# Mutation trials on a minibinder against Sb8

The target was Sb8, possibly a single domain of it: MPFPTLEQLKQQCRLDEDTTVEDDLLKTYAQAAIKRAENYLNRRLYEEAVPATDPDGLVVSDDVTLAIMLTVGYWYENREAQSIPMGFKALLEPYRYIPL

The starting minibinder had 72 residues: MSPEEQAEFVKFLKENYKKFAESGNFRKFIRFMMAFDEAAAKLASSKKSKKISAAELLRILREVFSAAASAS

Folding the sequences together gives this model.
Amino acid sequence: MPFPTLEQLKQQCRLDEDTTVEDDLLKTYAQAAIKRAENYLNRRLYEEAVPATDPDGLVVSDDVTLAIMLTVGYWYENREAQSIPMGFKALLEPYRYIPL
Amino acid sequence: MSPEEQAEFVKFLKENYKKFAESGNFRKFIRFMMAFDEAAAKLASSKKSKKISAAELLRILREVFSAAASAS
């Protein structure tokens, strides 16, 4: 499953498709949201397959995709306060790597 | 929050996202989730323990999204 595309993020935020003014902002938010998800999970995220060199990695699922989109939506709606939604943690919690 | 309670919260979240996404109202979904987070924080701050049970969270979530659905 791929990470959310720019088109998906623009569509979900109801942005005008003809404008590219906020494309860099949305890309930055998406990258930050992915990094935040990796930090919370304590796992690297991959679009198609976990490489043998990183067996603790996680392939992006619908839950991870939704968590990323929710976070980007929050940041877009409230650009002054970069808060983390409660839904983000709830969606990712079952996938967290808990070292022994 | 127990694993069962967490799963119930996530299920409710995904069902409501789906409804709003199908109607093209993702921004409205985000605003309701922000209102939910605020209500949960306010309730937690009013408690001596500063903790909210999963049942209380689910009730707030249902009330926020139910009121929005009926306020059309």

All structures and changes in binding described here were computed, and none was checked by experiment.

## Trial 1: asparagine in place of Gln6, isoleucine in place of Leu13

In the binder's first helix, Gln6 hydrogen-bonded to the backbone of target Ala90 and touched Glu93, while Leu13 lay against target Gly87 and Leu91. The variant scored above the starting design and became the current lead.

Asn6 kept the hydrogen bond and rested on Ala90 instead of Glu93, and Ile13 retained only Gly87. The shorter amide may have fitted this backbone site better, although neither mutation was tested alone.

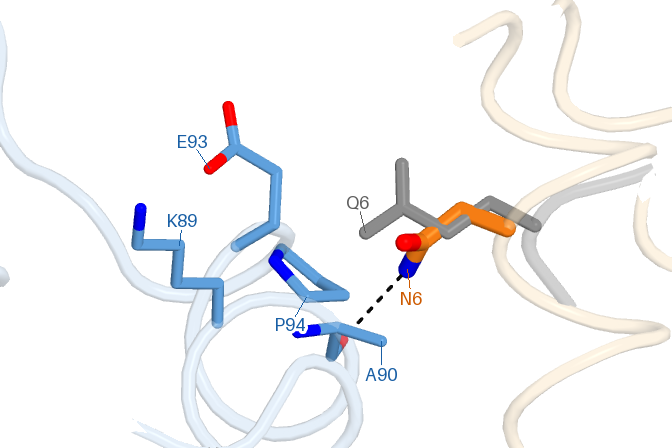
Asparagine (orange) in place of Gln6 (gray), with target Lys89, Ala90, Glu93 and Pro94 in blue. The close-ups each come from a single predicted structure, whose polar contacts are dashed; some don't hold up in repeat predictions, and the text doesn't count them.

## Trial 2: valine in place of Ala40, alanine in place of Ser46, serine in place of Val64

Ala40 in the binder's second helix touched target Met86, whereas Ser46 and the third helix's Val64 had no lasting target contact. Predicted affinity increased, and all three mutations were kept.

Only Val40 reached the target, again at Met86. Its larger nonpolar side chain may have covered the methionine better, but its contribution was not isolated.

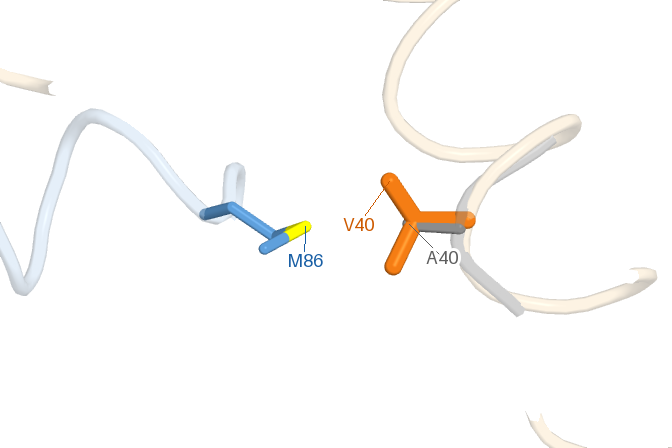
Valine in place of Ala40, with target Met86.

## Trial 3: tryptophan in place of Arg27, valine in place of Ile30

In the second helix, Arg27 formed a salt bridge with target Glu77, and Ile30 sat against target Leu70, Gly73, Tyr74 and Glu77. The predicted effect was negative, so the current lead stood.

Trp27 hydrogen-bonded to the backbone of target Cys13 and spread across Cys13, Arg14, Gly73, Tyr76 and Glu77. Val30 reached only Gly73 and Tyr74. The broad ring apparently failed to make up for the lost charge pair and thinner packing at position 30.

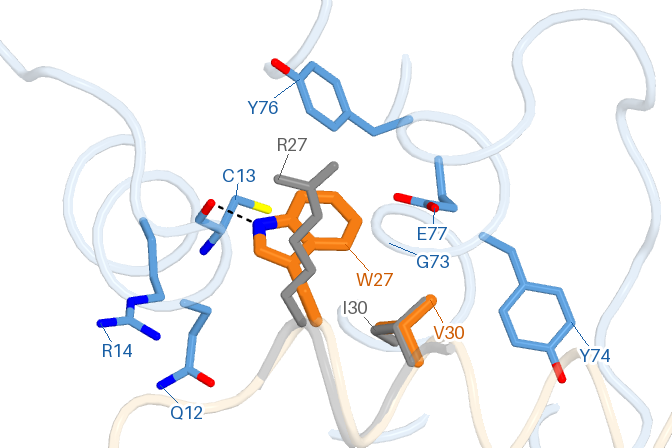
Tryptophan in place of Arg27 and valine in place of Ile30, with target residues including Cys13, Gly73, Tyr74 and Glu77.

## Trial 4: valine in place of Ala21

Ala21, in the binder's first helix, had no regular partner on the target. By the model, the variant was more likely to bind, and it became the current lead.

Val21 also stayed off the interface, so contacts did not explain the gain. Better packing within the binder was one possibility.

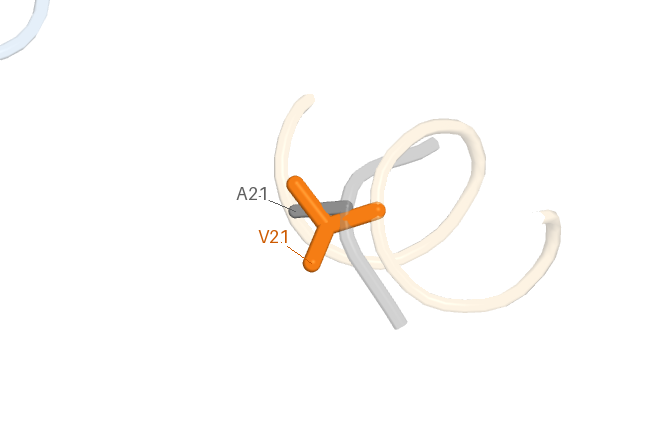
Valine in place of Ala21, with no target residue near enough to draw.

## Trial 5: lysine in place of Tyr17, glutamate in place of Arg31

Tyr17 in the first helix leaned on target Leu66, and Arg31 in the second formed a salt bridge with target Glu77. Predicted binding was sharply reduced, and both mutations were dropped.

No reliable bound structure emerged. Glutamate would probably repel Glu77, and lysine would cover a leucine less well than an aromatic ring, so either could have been responsible.

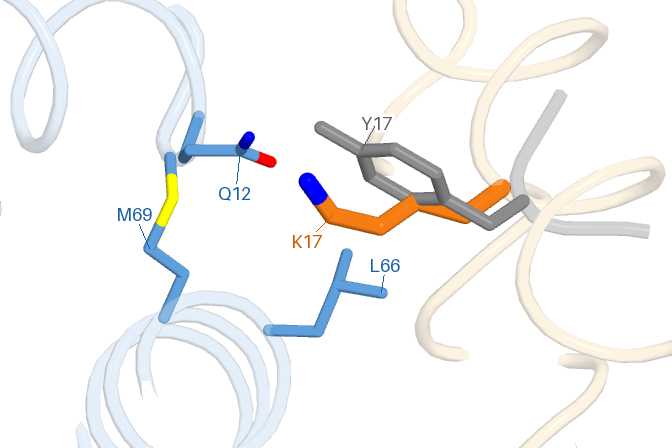
Lysine in place of Tyr17, with target Gln12, Leu66 and Met69.

## Trial 6: threonine in place of Asn6, methionine in place of Phe26, lysine in place of Arg31

Asn6 bonded to the backbone of target Ala90. In the second helix, Phe26 lay on target Gln12 and Met69, and Arg31 paired with target Glu77. The variant scored far below the current lead and was discarded.

Its placement was too uncertain to assign contacts. Although the mutations roughly preserved polarity and charge, the site may have depended on the amide's reach, the flat ring or arginine's broad charged group.

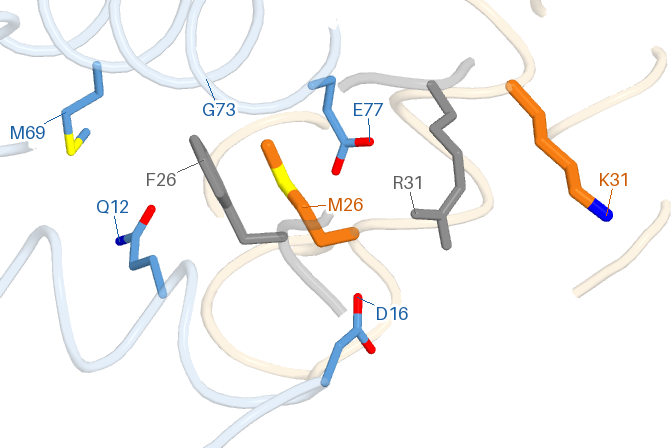
Methionine in place of Phe26 and lysine in place of Arg31, overlaid on the earlier pose, with target residues including Gln12, Met69 and Glu77.

## Trial 7: histidine in place of Tyr17, asparagine in place of Asp37

Tyr17 covered target Leu66. Asp37, in the second helix, touched target Tyr74 and Met86, hydrogen-bonding to the former and to the latter's backbone. Predicted affinity decreased greatly, and neither mutation was kept.

The complex could not be modelled with confidence. Asparagine exchanges an acceptor oxygen for a donor group, which may have broken that network, while histidine offers less nonpolar surface than tyrosine.

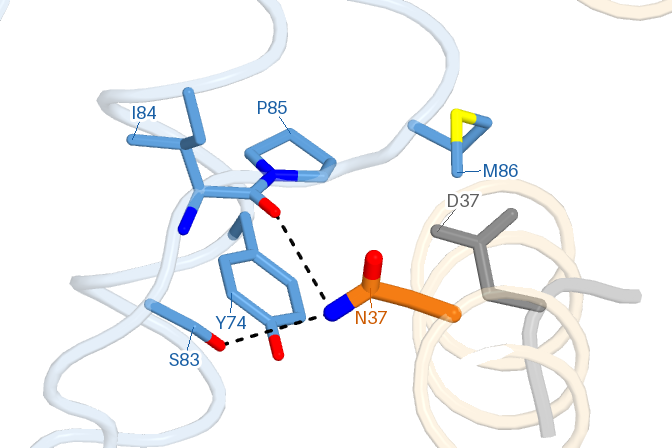
Asparagine in place of Asp37, with target Tyr74, Ser83, Ile84, Pro85 and Met86.

## Trial 8: lysine in place of Asn6, glutamate in place of Asp37, isoleucine in place of Val40

Asn6 engaged target Ala90, Asp37 bridged target Tyr74 and Met86, and Val40 touched the same methionine. The predicted effect was strongly negative, leaving the current lead unchanged.

There was no dependable structure to inspect. All three side chains grew, which may have displaced the hydrogen-bonding groups or crowded Met86.

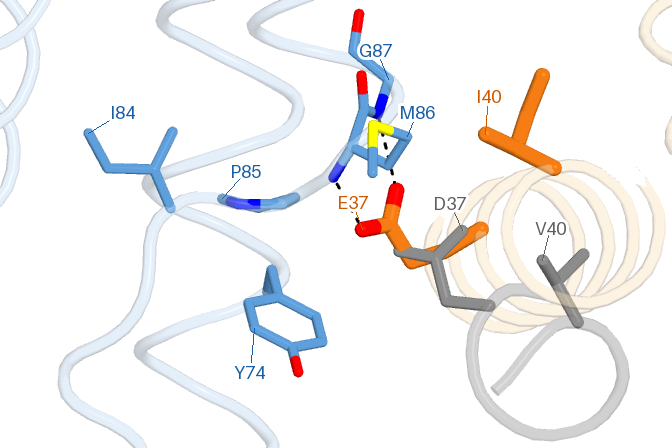
Glutamate in place of Asp37 and isoleucine in place of Val40, with target residues including Tyr74 and Met86.

## Trial 9: lysine in place of Glu4, glutamine in place of Met33

Glu4 in the first helix lay outside the interface. Met33 in the second rested on target Leu70 and Tyr74, its backbone hydrogen-bonded to that tyrosine. The model rated the variant much less likely to bind, and it was set aside.

No clear binding mode was found. A polar amide against Leu70 was a plausible cause, but the charge reversal at position 4 could not be excluded.

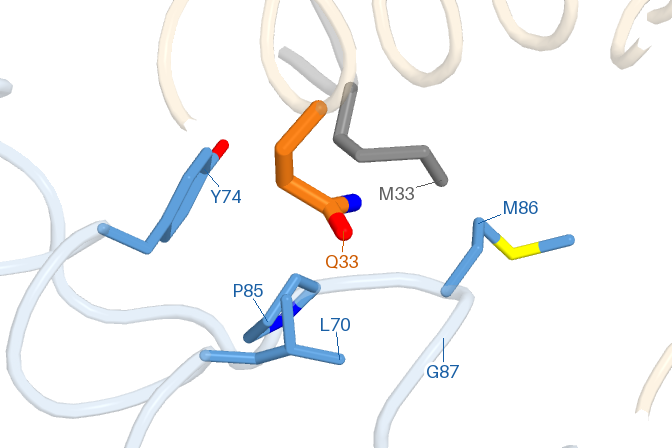
Glutamine in place of Met33, with target residues including Leu70, Tyr74 and Met86.

## Trial 10: leucine in place of Ala71, glutamine in place of Ser72

Neither of the binder's last two residues made sustained contact with the target. Predicted binding improved, and both mutations entered the current lead.

Leu71 and Gln72 remained off the interface, but binder Asn25, in the loop before the second helix, now touched target Arg14. Any benefit was presumably indirect.

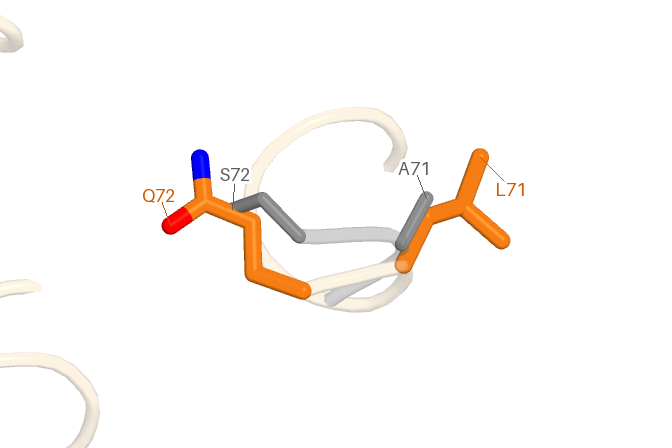
Leucine in place of Ala71 and glutamine in place of Ser72, with no target residue in range.

## Trial 11: glutamine in place of Lys11, glutamate in place of Lys19

Both lysines sat in the binder's first helix without stable target partners. This pair scored far below the current lead and was not retained.

The replacements found no partners either. Binder Phe36 gained contact with target Met86, while binder Met34 lost target Glu77. These small shifts hardly explained the drop, and the loss of positive charge may have mattered.

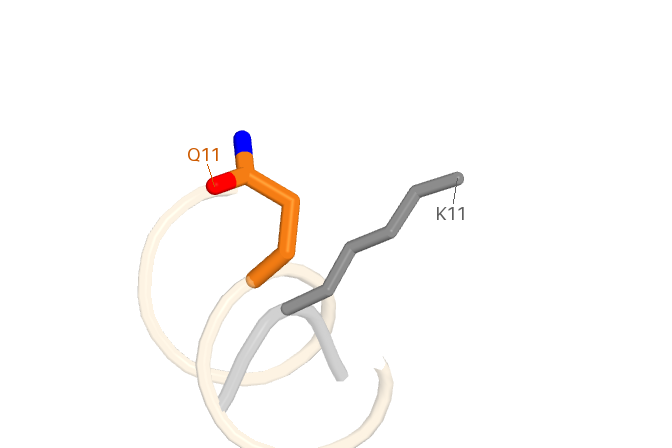
Glutamine in place of Lys11, with no target residue nearby.

## Trial 12: aspartate in place of Glu5, leucine in place of Lys28, arginine in place of Glu38

Glu5 in the first helix and Lys28 and Glu38 in the second made no persistent target contacts. Predicted affinity decreased steeply, so the mutations were dropped.

The binder could not be placed reliably, and the old contacts offered no explanation. Altered helix stability or surface charge might have contributed.

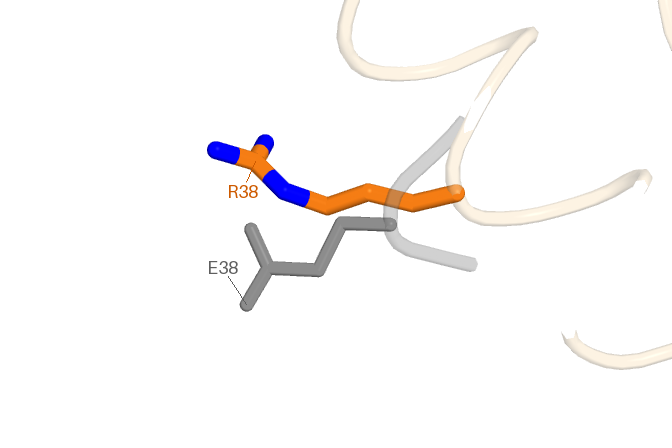
Arginine in place of Glu38, with no target residue close enough to show.

## Trial 13: serine in place of Asn25, proline in place of Ile52

Asn25 touched target Arg14, whereas Ile52, in the loop before the binder's third helix, was off the interface. Predicted binding was greatly reduced, and the current lead stayed.

Neither new residue held a target contact. The lost Arg14 contact and proline's restriction of the backbone were both possible causes, which this trial could not separate.

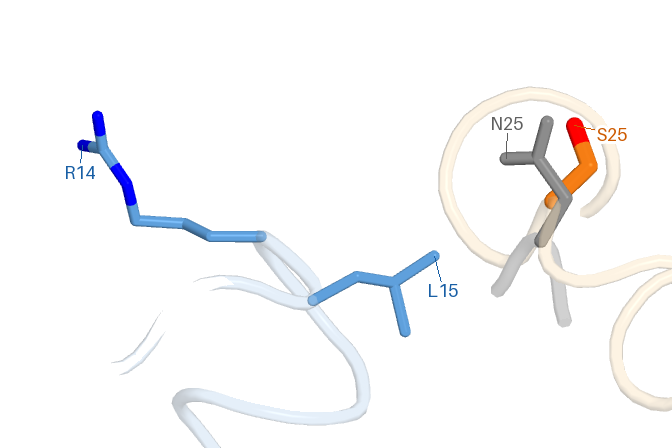
Serine in place of Asn25, with target Arg14 and Leu15.

## Trial 14: serine in place of Asn25, lysine in place of Ala44

Asn25 rested on target Arg14, and Ala44 in the second helix had no target partner. Predicted binding was essentially unchanged, and neither mutation was adopted.

Ser25 only grazed Arg14, and Lys44 formed no lasting contact. Unless the mutations offset each other, close packing at position 25 mattered little, which pointed toward proline in the preceding trial.

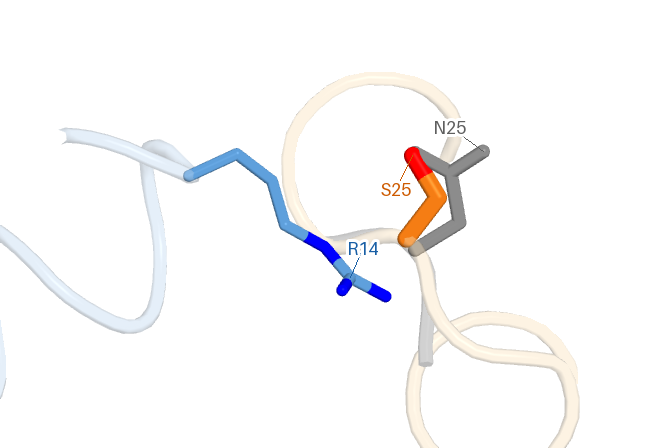
Serine in place of Asn25, with target Arg14.

## Trial 15: lysine in place of Glu4, asparagine in place of Ala35, lysine in place of Ala69

These residues, one in each binder helix, did not consistently touch the target. The variant was far less likely to bind, by the model, and was discarded.

The replacements added no contacts, and binder Asn25 lost target Arg14, which seemed insufficient as an explanation. Asparagine may have weakened its helix. Lys4 had also appeared in trial 9, but was isolated in neither.

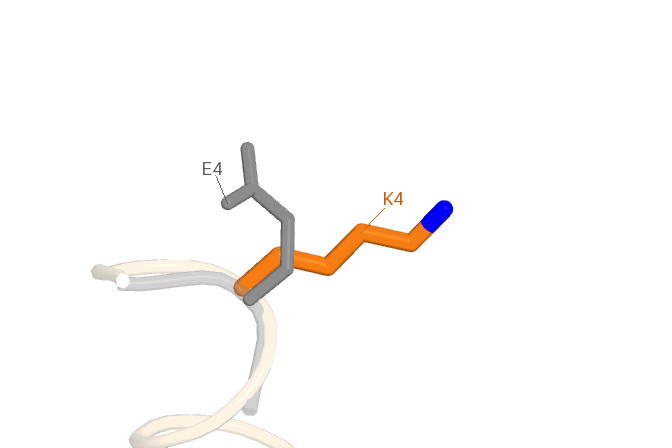
Lysine in place of Glu4, with no target residue in range.

## Trial 16: proline in place of Ile52

The binder's loop residue Ile52, which lacked a target partner, was now mutated alone. The predicted effect was large and negative, so isoleucine stayed.

Pro52 did not engage the target. Binder Phe36 gained target Met86, and binder Asn25 lost target Arg14. Proline alone could thus account for trial 13, perhaps by distorting the loop and shifting the helices.

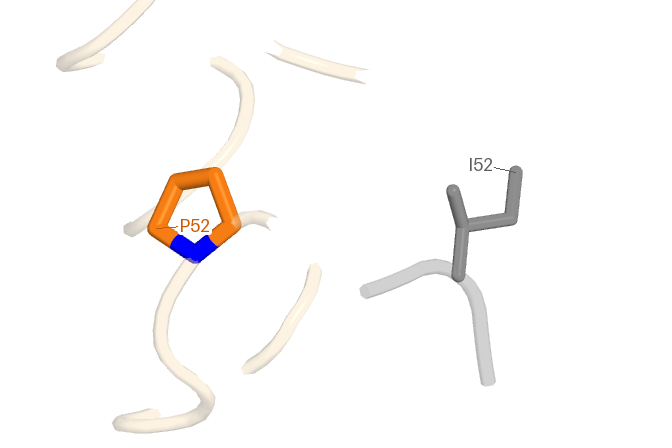
Proline in place of Ile52, with the old binder overlaid on the new pose and no target residue nearby.

## Trial 17: tyrosine in place of Phe26, glycine in place of Arg27, isoleucine in place of Leu58

Phe26 contacted target Gln12 and Met69, while Arg27 touched target Cys13 and paired with Glu77. Leu58 in the third helix lay off the interface. Scoring far below the current lead, the variant was rejected.

Tyr26 kept Gln12 and hydrogen-bonded to the Met69 backbone, Gly27 merely brushed Gln12, and Ile58 stayed uninvolved. Binder Asn25 also lost target Arg14. As in trial 3, removing the salt bridge was a likely cost, and glycine may have loosened the helix.

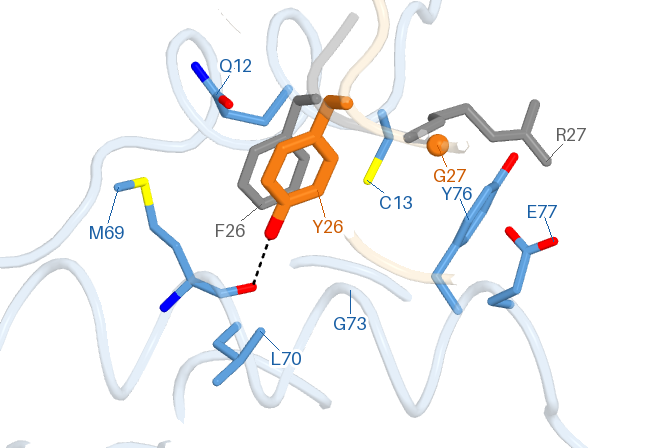
Tyrosine in place of Phe26 and glycine in place of Arg27, with target residues including Gln12, Cys13, Met69 and Glu77.

## Trial 18: lysine in place of Phe9, leucine in place of Lys14, tyrosine in place of Met33

In the first helix, Phe9 covered target Met86, Gly87 and Ala90, and Lys14 formed a salt bridge with target Asp63. Met33 lay against target Leu70 and Tyr74. Predicted affinity decreased sharply, and nothing was carried forward.

The modelled complex was unreliable. Charge on a nonpolar patch, a lost salt bridge or a rigid ring replacing flexible methionine could each have been harmful.

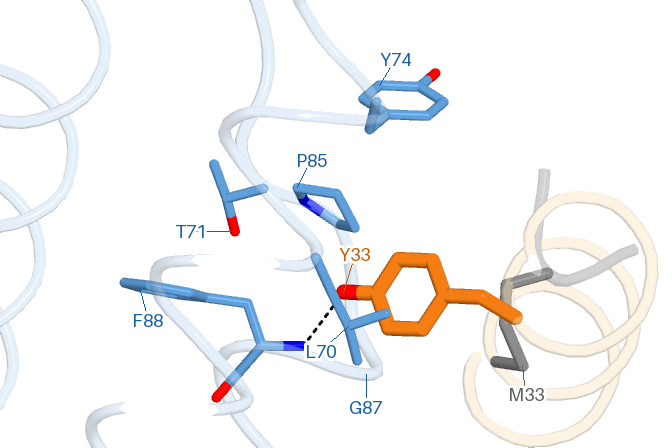
Tyrosine in place of Met33, with target residues including Leu70, Tyr74 and Phe88.

## Trial 19: arginine in place of Tyr17, tryptophan in place of Phe29, glutamine in place of Arg31

Tyr17 touched target Leu66, Phe29 in the second helix met target Leu70, and Arg31 paired with target Glu77. Predicted binding was severely reduced, and the current lead was retained.

No trustworthy arrangement was obtained. Possible causes were a charge beside Leu66, excess bulk at Leu70 and the loss of a positive partner for Glu77.

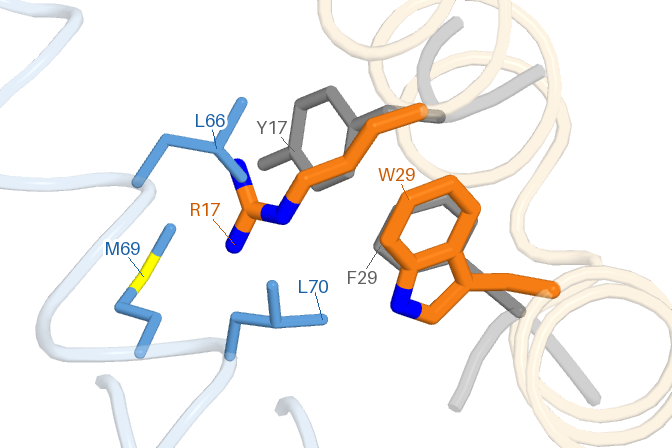
Arginine in place of Tyr17 and tryptophan in place of Phe29, overlaid on the earlier pose, with target Leu66, Met69 and Leu70.

## The final design

The best design came from trial 10 and scored far above the start: MSPEENAEFVKFIKENYKKFVESGNFRKFIRFMMAFDEAVAKLASAKKSKKISAAELLRILRESFSAAASLQ

It carried Asn6, Ile13, Val21, Val40, Ala46, Ser64, Leu71 and Gln72.

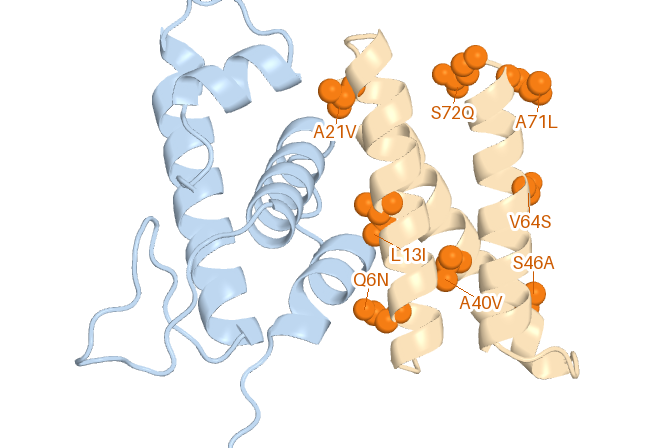
The final complex, with the target pale blue, the binder pale orange and side chains that differ from the start as orange spheres.

## What the predictions favored against Sb8

The predictions favored a nonpolar face across the binder's first two helices. Binder Phe9, Val10, Ile13 and Val40 covered the target patch of Met86, Gly87, Ala90 and Leu91. The aromatic Tyr17, Phe26 and Phe29 met target Leu66, Met69 and Leu70, while binder Ile30, Met33 and Met34 gathered around target Tyr74.

Around this face, the preferred designs kept positive side chains opposite acids: Lys14 for target Asp63, and Arg27 and Arg31 for target Glu77. Short polar side chains supplied hydrogen bonds, Asn6 to target Ala90 and Asp37 to target Tyr74 and Met86. These preferences were inferred from contacts and grouped mutations, so their individual weights remained uncertain.

The predictions argued against removing the salt bridges, adding charge or polarity to the nonpolar face, and assuming that more contacts mean a better design. Positions off the interface mattered too, as both single mutations showed: valine was favored at binder position 21, and proline was a residue to avoid at position 52.